Researcher: The target is large ribosomal subunit protein uL24 from Candidatus Paceibacterota: MKLQVGDKVLVTTGKDHGKRGEVIRVLPEKNAVIVKDMNMYSRHIKPYGGQAGDIKRQERPLGMGKVAIINDKGQPDRVGYKLNKDGSKTRIYRKTGAVISSKTKKEMKSTKKESKK

The starting antibody Fv is: VH: QVQLVQSGAEVKKPGSSVKVSCKASGGDFLDFDISWVRQAPGQGLEWMGWIDPLHRQANYAQKFQGRVIITADESSNTAYMELNSLKSEDTAVYYCAKVGERNPDDDEYSGHDPFEIWGQGTMVTVSS VL: DIVLTQTPLSLPVSLGDQASISCRSSQSLLDSKGNTYLHWYLQKPGQSPKLLIYKVSNRASGVPDRFSGSGSGTDFTLKISRVEAEDLGVYFCSQDLHSSPTTFGAGTKLELK

In silico complex, binder last:
């Protein structure tokens, strides 16, 4: 999957069209992602084991064609790749060429000074 | 359209475990829930529990809490029901069933819909 | 758990007869949004159960219009206007109220006299 957990995306279709969010799960078998607070619905959880029932709001998958990555300039973009000298690939934003970082706010604060960018 | 195909009949000894599979085809496994229901010979239907494969969340009937484990494998479109510490009274046909379709426009979906499609059943016989 | 009591447990009929099966719930199956989660299934000999009626009165896809469901609150009825040979089997009511575990009635066997 070209999108990864932590990527910022724009929802391009459906009830959340034009909203932005963070990828919290990738579903390769469905070619889809779950985006925090996007495509929400209410789910009733039945009672079990002495626990009362509950109502939860949960995200449903968005197909890869329904989202676009948001680049370092805050614009919709696409995932590209840069071939490194050791043969590995690094994700980049295609319009800006910047390296895609998907770390959380907490992880960003703890990131070493030597991280690639 | 969705079809549910279960694993074959099993003969087990008391104290052992059984794991029944339920493979979905003709639809997206992550779009609906799977319930497990059993029927002892000549008896009625007894709900055992269910799973939401998308959120990997399972709920069990009180009677089976601690003995049943319901899981799902998204890559193979297969749900599993494992029943442990088998007794002769666990002899039954075990069914998986699709709980309704999730409708994005009806945001009160899940847990309210009937069992739309049933697997063919798996006979589990527990005898010494 | 919500108990569903079906009557009769056995219903002998001749082909062409009208049949009526009762399901009584130990508590109301109406939710706060006005839905009633009472369903009917038919299990033909040697087969898995099949959905017949959902939410009291709605026929599942492919179910003939000779089947009808009615009722409210705690008392529900399934009617078959003219029994055909393919209708023979065991009928179960079921409740799926979200605040309760799913439960089933004991079944009503529709059989030839």
């Amino acid at each position: 999957m070209k999108l990864q957990v932590g990527d910022k995306v724009l929802v391009t279709t459906g009830k959340d069209h034009g909203k932005r969010g963070e990828v919290i799960r990738v579903l390769p078998e469905k070619n889809a992602v779950i985006v925090k607070d996007m495509n929400m619905y209410s789910r009733h959880i039945k009672p079990y084991g002495g626990q009362a029932g509950d109502i939860k709001r949960q995200e449903r998958p968005l197909g890869m064609g329904k989202v676009a990555i948001i680049n370092d300039k805050g614009q919709p973009d696409r995932v590209g790749y840069k071939l490194n000298k050791d043969g590995s690939k690094t994700r980049i934003y295609r319009k800006t060429g910047a390296v895609i970082s998907s770390k959380t706010k907490k992880e960003m604060k703890s990131t070493k000074k030597e991280s690639k960018k | 359209q969705v079809q549910l195909v279960q694993s074959g009949a099993e003969v087990k000894k008391p104290g052992s475990s059984v794991k029944v599979s339920c493979k979905a085809s003709g639809g997206d496994f992550l779009d609906f829930d799977i319930s497990w229901v059993r029927q002892a010979p000549g008896q009625g239907l007894e709900w055992m529990g269910w799973i939401d494969p998308l959120h990997r969340q399972a709920n069990y009937a009180q009677k089976f809490q601690g003995r049943v484990i319901i899981t799902a494998d998204e890559s193979s479109n297969t749900a599993y029901m494992e029943l442990n510490s088998l007794k002769s009274e666990d002899t039954a046909v075990y069914y998986c069933a699709k709980v309704g379709e999730r409708n994005p426009d009806d945001d009160e979906y899940s847990g309210h819909d009937p069992f739309e499609i049933w697997g063919q059943g798996t006979m589990v016989t527990v005898s010494s | 758990d919500i108990v569903l009591t079906q009557t009769p447990l056995s219903l002998p009929v001749s082909l062409g007869d009208q049949a009526s099966i009762s399901c009584r719930s130990s508590q109301s199956l109406l939710d706060s949004k006005g839905n009633t989660y009472l369903h009917w299934y038919l299990q033909k000999p040697g087969q898995s159960p099949k959905l017949l009626i959902y939410k009291v009165s709605n026929r599942a896809s492919g179910v003939p219009d000779r089947f009808s469901g009615s009722g409210s609150g705690t008392d529900f009825t399934l009617k078959i206007s003219r029994v055909e040979a393919e209708d023979l089997g065991v009928y179960f009511c079921s409740q799926d109220l979200h605040s309760s575990p799913t439960t089933f009635g004991a079944g009503t066997k529709l059989e030839l006299k």

What is the site like?

Modeller: It is rich in basic residues, centred on the target strand from Met40 to Ile45 and the following loop. Heavy-chain Asp33 and Asp52 pair with target Arg43, heavy-chain Asp28 and Asp31 with target Lys30, and light-chain Asp96 with target Lys46. Numbering runs sequentially along each chain. All structures and binding outcomes here are computed predictions, not measurements.

Researcher: What do heavy-chain D33R and D52S do?

Modeller: The variant underperforms the starting design in silico. Both CDR-H aspartates form salt bridges with target Arg43 beforehand; afterwards there is no reliable placement. Removing those acids and putting a positive charge near that arginine is a likely cause.

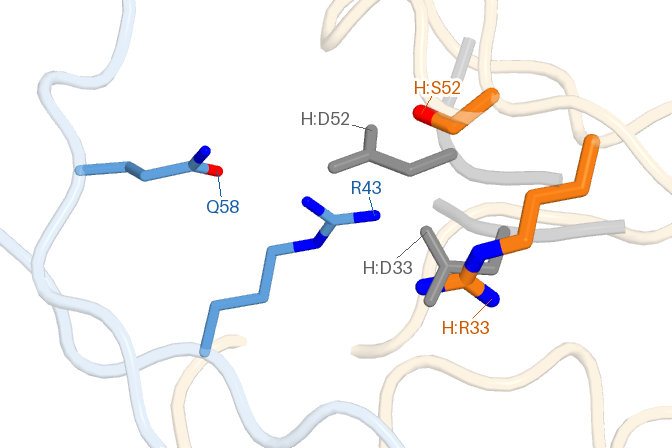
Heavy-chain D33R and D52S near target Arg43 and Gln58, with old side chains gray, new ones orange and target residues blue. Only one of the repeated predictions is pictured each time, with dashes for its possible hydrogen bonds; the discussion ignores those that don't recur across predictions.

Researcher: And heavy-chain N59D with P104F?

Modeller: This pair underperforms in silico, and its position is uncertain. In the incumbent, the best design so far, Asn59 in CDR-H2 hydrogen-bonds to the backbone of target Lys46 and rests against Tyr48, while Pro104 in CDR-H3 grazes target Arg60. Aspartate lacks asparagine's side-chain hydrogen-bond donor, which may matter.

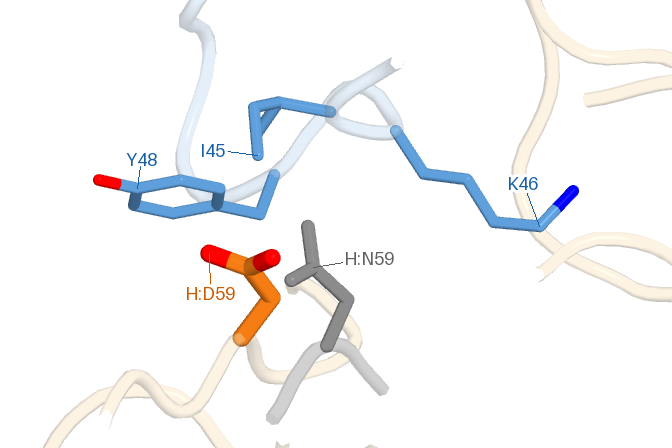
Heavy-chain N59D beside target Ile45, Lys46 and Tyr48.

Researcher: What about heavy-chain D52Y, D107H and H112E?

Modeller: In silico they underperform, with no dependable binding geometry. Tyrosine cannot supply Asp52's salt bridge to target Arg43. The CDR-H3 edits could contribute too: the incumbent's Asp107 pairs backbones with target Ser42, and its His112 brushes target His44.

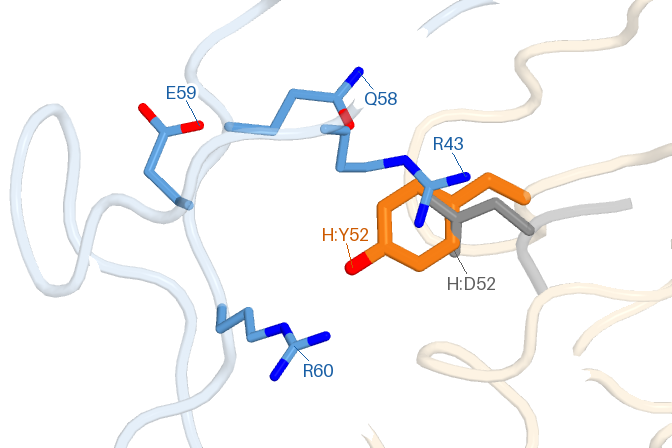
Heavy-chain D52Y with target Arg43, Gln58, Glu59 and Arg60.

Researcher: How do heavy-chain D52W, L54Y and N59V fare?

Modeller: The incumbent outperforms them in silico, and the variant's placement is unclear. These CDR-H2 edits remove an acid from target Arg43, enlarge the leucine lying against target Leu27 and Pro61, and take away the amide near target Lys46. Every replacement of Asp52 so far loses its charge, a plausible liability, though none comes alone.

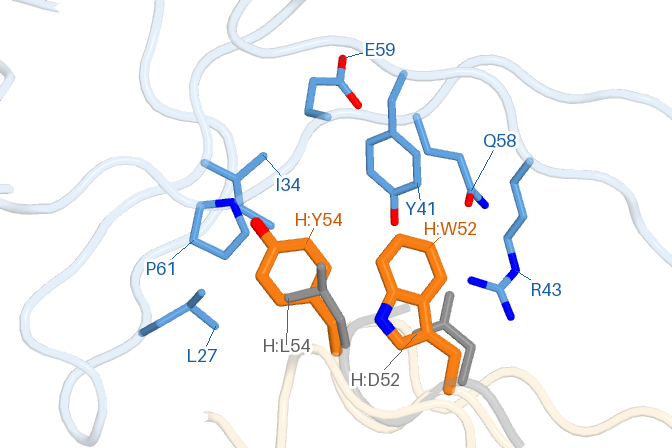
Heavy-chain L54Y and D52W, laid onto the earlier design's pose, near target Leu27, Arg43 and Pro61.

Researcher: Take heavy-chain D31W and H55T with light-chain S100D.

Modeller: That variant underperforms in silico and has no trustworthy pose. In the incumbent, heavy-chain Asp31 pairs with target Lys30, heavy-chain His55 contacts target Gln58 and Glu59, and light-chain Ser100 makes a backbone hydrogen bond to target Lys46. Losing the charge pair may hurt, but the causes cannot be separated.

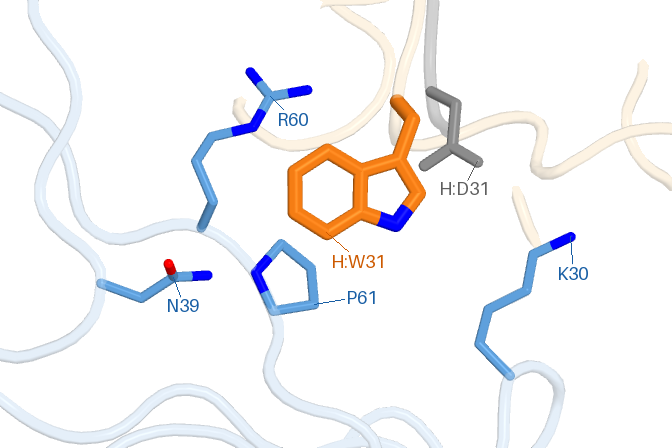
Heavy-chain D31W among target Lys30, Asn39, Arg60 and Pro61.

Researcher: What happens with heavy-chain N59Y and Y109I?

Modeller: They outperform the incumbent in silico and are both carried forward. Tyr59 gives up asparagine's bond to target Lys46, but its ring lies against target Ile45 and Tyr48, and it hydrogen-bonds to Lys56. Where the old Tyr109 only skims the target strand, Ile109 meets target Tyr41 and pairs backbones with Ser42. Isoleucine favors an extended backbone, which may suit that pairing.

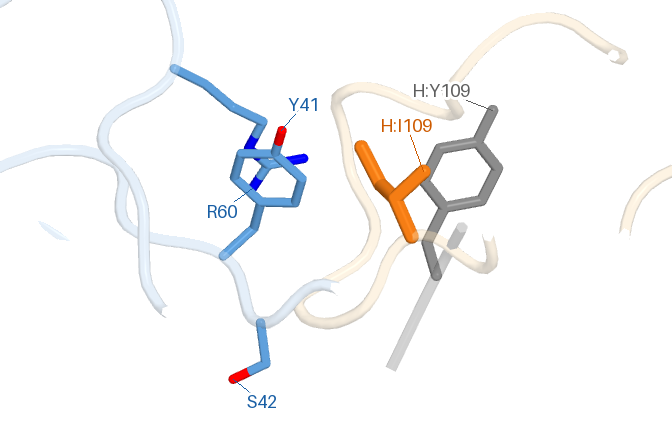
Heavy-chain Y109I near target Tyr41, Ser42 and Arg60.

Researcher: Next, heavy-chain D33Y, Y59F and E108R?

Modeller: They underperform by a wide margin in silico, leaving no credible pose. The edits remove Asp33's salt bridge to target Arg43 and the hydroxyl Tyr59 offers target Lys56, and replace Glu108, which hydrogen-bonds to target His44. The shift toward positive charge probably suits this basic surface poorly.

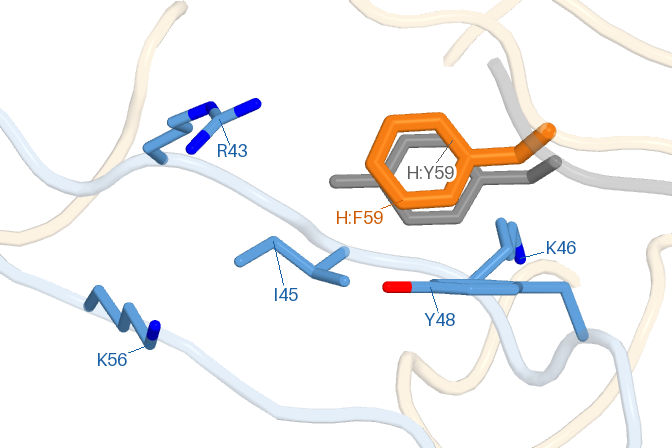
Heavy-chain Y59F with target Arg43, Ile45, Lys46, Tyr48 and Lys56.

Researcher: And heavy-chain H55Y and H112N with light-chain H98L?

Modeller: The result is level in silico, so the incumbent stays. Heavy-chain Tyr55 keeps histidine's contacts with target Gln58 and Glu59 but loses Tyr41. Light-chain Leu98 still leans on target His44, and heavy-chain Asn112 drops only glancing contacts. Similar packing may explain the tie.

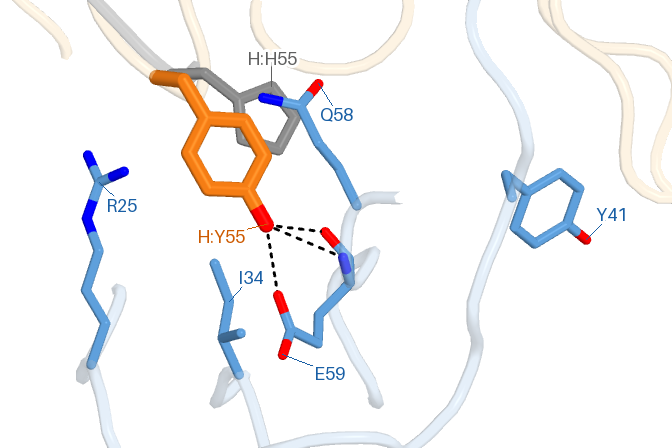
Heavy-chain H55Y near target Tyr41, Gln58 and Glu59.

Researcher: What do heavy-chain D28E and D107N change?

Modeller: The variant roughly matches the incumbent in silico and is not kept. Glu28 loses aspartate's salt bridge to target Lys30, and Asn107 loses both the salt bridge to target Lys15 and the backbone bond to Ser42. Heavy-chain Ile109 gains contact along target Ser42 to His44, perhaps compensating.

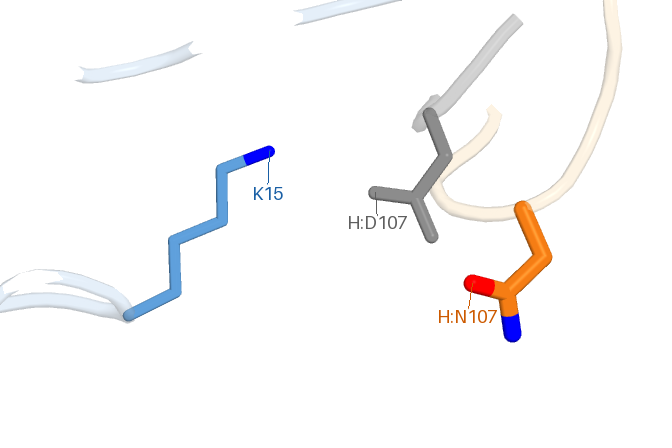
Heavy-chain D107N beside target Lys15.

Researcher: Suppose heavy-chain D28E comes with G111N.

Modeller: In silico it is a draw, and the incumbent remains. Glu28 again only grazes target Lys30. In CDR-H3, Asn111 turns glycine's faint contacts into hydrogen bonds with target His44 and Lys46. The gain and loss may cancel.

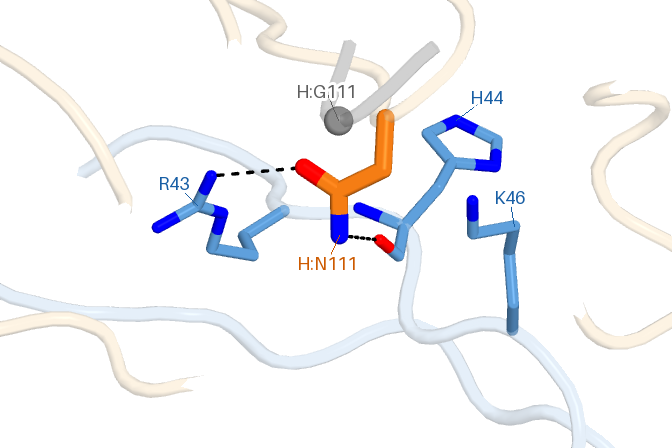
Heavy-chain G111N with target Arg43, His44 and Lys46.

Researcher: How about heavy-chain D107E and light-chain P101F?

Modeller: This combination underperforms in silico. Heavy-chain Glu107 keeps the charge, yet loses the bonds to target Lys15 and Ser42. Light-chain Phe101 in CDR-L3 gives up proline's contact with target Pro47. Heavy-chain contacts with target Gly49 and Lys56 also disappear, suggesting a wider shift in fit.

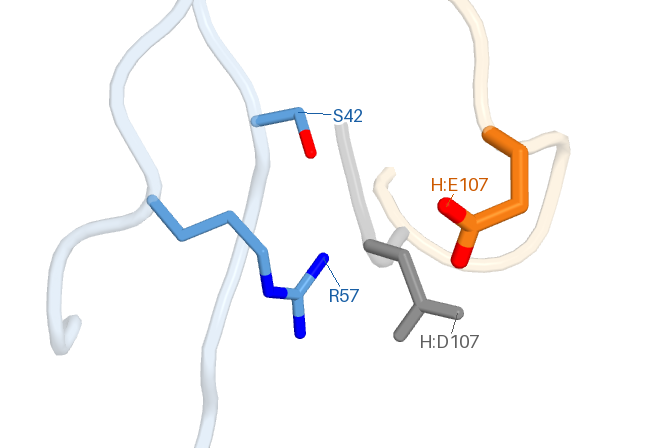
Heavy-chain D107E near target Ser42 and Arg57, with the old binder laid onto the new pose.

Researcher: And heavy-chain Y59L and H112Q with light-chain S100A?

Modeller: They underperform heavily in silico, with no well-defined placement. Leucine lacks the ring and hydroxyl that heavy-chain Tyr59 presents to target Ile45, Tyr48 and Lys56. That is a plausible cause, though not isolated, since the incumbent's heavy-chain His112 only brushes the target and light-chain Ser100 bonds to target Lys46 through backbone.

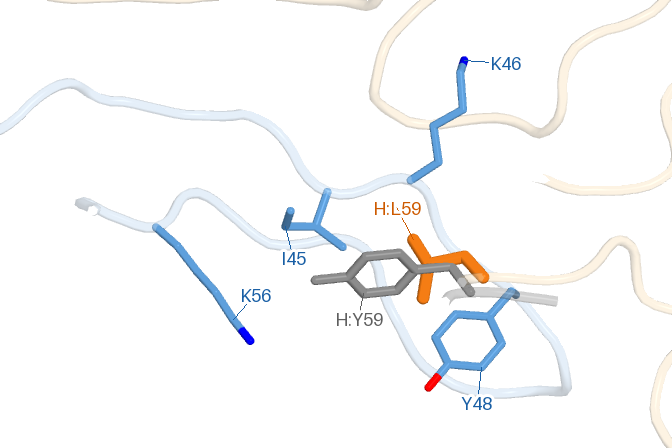
Heavy-chain Y59L among target Ile45, Lys46, Tyr48 and Lys56.

Researcher: What comes of heavy-chain R102F, D107N and G111N?

Modeller: This CDR-H3 variant outperforms in silico and becomes the incumbent. Arg102 sits near the like charge of target Arg43, whereas neutral Phe102 lies against target Tyr41 and Arg60. Asn107 trades the target Lys15 salt bridge for contacts with Met40 and Tyr41, and Asn111 settles against target His44 and Lys46. Heavy-chain Asp31 switches from target Lys30 to Arg60. Both asparagines appear in earlier ties, hinting that replacing repulsion with aromatic packing matters, although their companion edits differ.

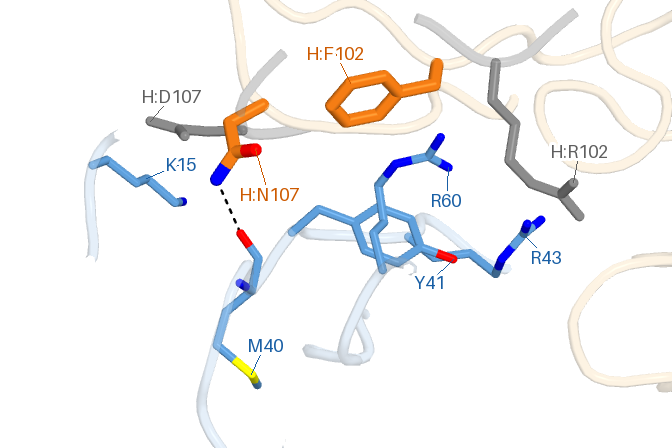
Heavy-chain D107N and R102F with target Lys15, Met40, Tyr41, Arg43 and Arg60.

Researcher: What about heavy-chain D28E and N107W with light-chain H98G?

Modeller: They outperform the incumbent by a large margin in silico, and all are carried forward. Heavy-chain Trp107 loses the bond to target Met40 but spreads against Lys15 and Tyr41, keeping the backbone pairing with Ser42. Heavy-chain Glu28 preserves the salt bridge to target Lys30, and light-chain position 98 stays marginal. The broad indole is a plausible contributor, but new heavy-chain hydrogen bonds also reach target Lys56, Gln58 and Arg60.

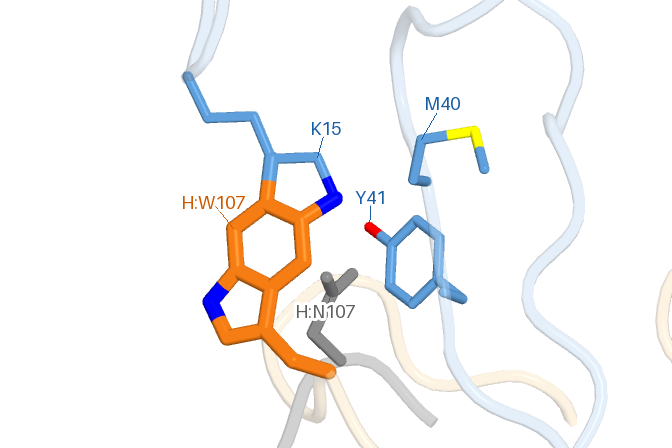
Heavy-chain N107W beside target Lys15, Met40 and Tyr41.

Researcher: Consider heavy-chain L30F and P104S with light-chain G98K.

Modeller: In silico the variant underperforms sharply. Heavy-chain Phe30 adds contact with target Leu27, and light-chain Lys98 gains a hydrogen bond to target His44. However, heavy-chain Ser104 loses proline's backbone bond to target Tyr41, and bonds to target Lys30 and Lys56 vanish elsewhere. A looser CDR-H3 or the added positive charge may contribute; the contacts alone do not explain so large a drop.

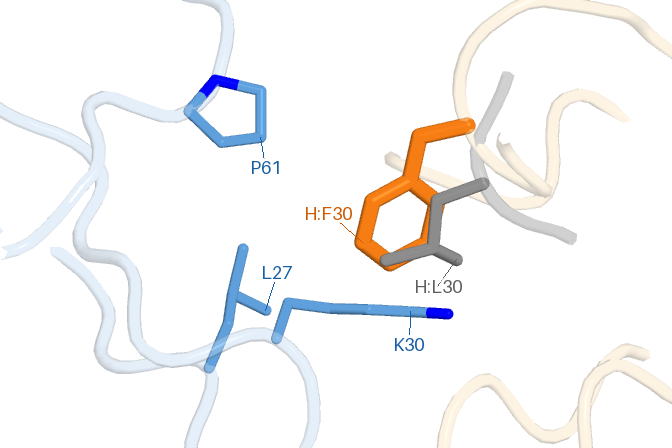
Heavy-chain L30F near target Leu27, Lys30 and Pro61.

Researcher: And heavy-chain F102S with light-chain T102I?

Modeller: The pair underperforms greatly in silico, and no pose is convincing. Serine removes the heavy-chain ring lying against target Tyr41 and Arg60, while isoleucine lacks the light-chain hydroxyl available to bond with target Lys46. Either loss could be responsible.

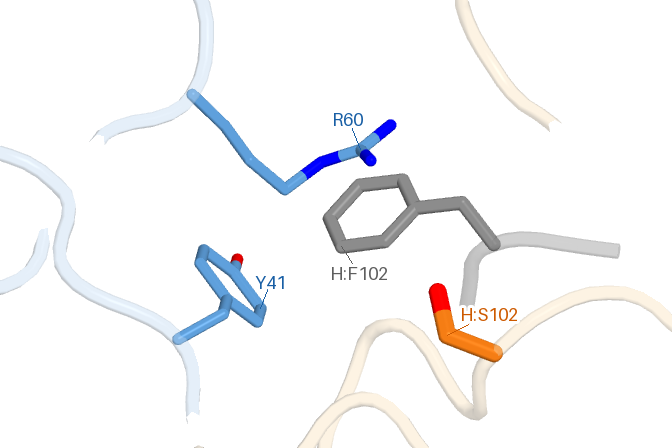
Heavy-chain F102S with target Tyr41 and Arg60.

Researcher: Which design is best overall?

Modeller: The one with heavy-chain D28E, N59Y, R102F, D107W, Y109I and G111N plus light-chain H98G. It far outperforms the start in silico, with a confidently predicted interface.

Its sequence is: VH: QVQLVQSGAEVKKPGSSVKVSCKASGGEFLDFDISWVRQAPGQGLEWMGWIDPLHRQAYYAQKFQGRVIITADESSNTAYMELNSLKSEDTAVYYCAKVGEFNPDDWEISNHDPFEIWGQGTMVTVSS VL: DIVLTQTPLSLPVSLGDQASISCRSSQSLLDSKGNTYLHWYLQKPGQSPKLLIYKVSNRASGVPDRFSGSGSGTDFTLKISRVEAEDLGVYFCSQDLGSSPTTFGAGTKLELK

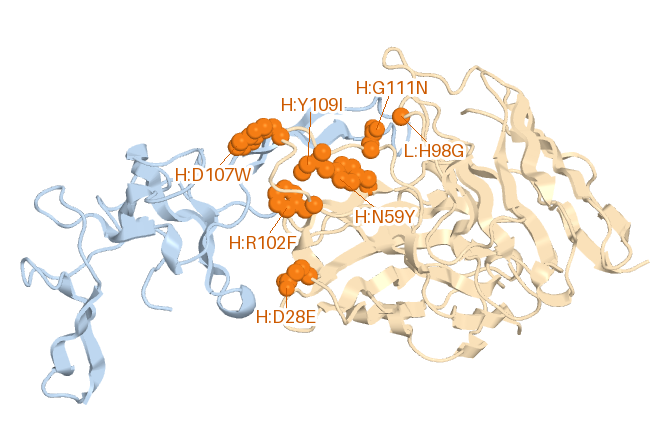
The whole final complex, with the target pale blue, the binder pale orange and side chains that differ from the start as orange spheres.

Researcher: What does this target want from a binder?

Modeller: The predictions favor acids facing its basic residues: heavy-chain Asp33 and Asp52 at target Arg43, an acid at heavy-chain 28 for target Lys30, heavy-chain Asp31 at target Arg60, and light-chain Asp96 at target Lys46. Around target Tyr41 they favor hydrophobic heavy-chain Phe102, Trp107 and Ile109, with CDR-H3 pairing backbones along the target strand. Heavy-chain Tyr59 supplies a ring and hydroxyl for target Ile45, Tyr48 and Lys56, while heavy-chain Asn111 and light-chain Thr102 offer polar contacts around target Lys46.

Because the edits come in groups, individual roles remain inferences. The predictions disfavor variants that strip the acids from target Arg43, add positive charge near the central target strand, or replace heavy-chain Tyr59 or Phe102 with something smaller.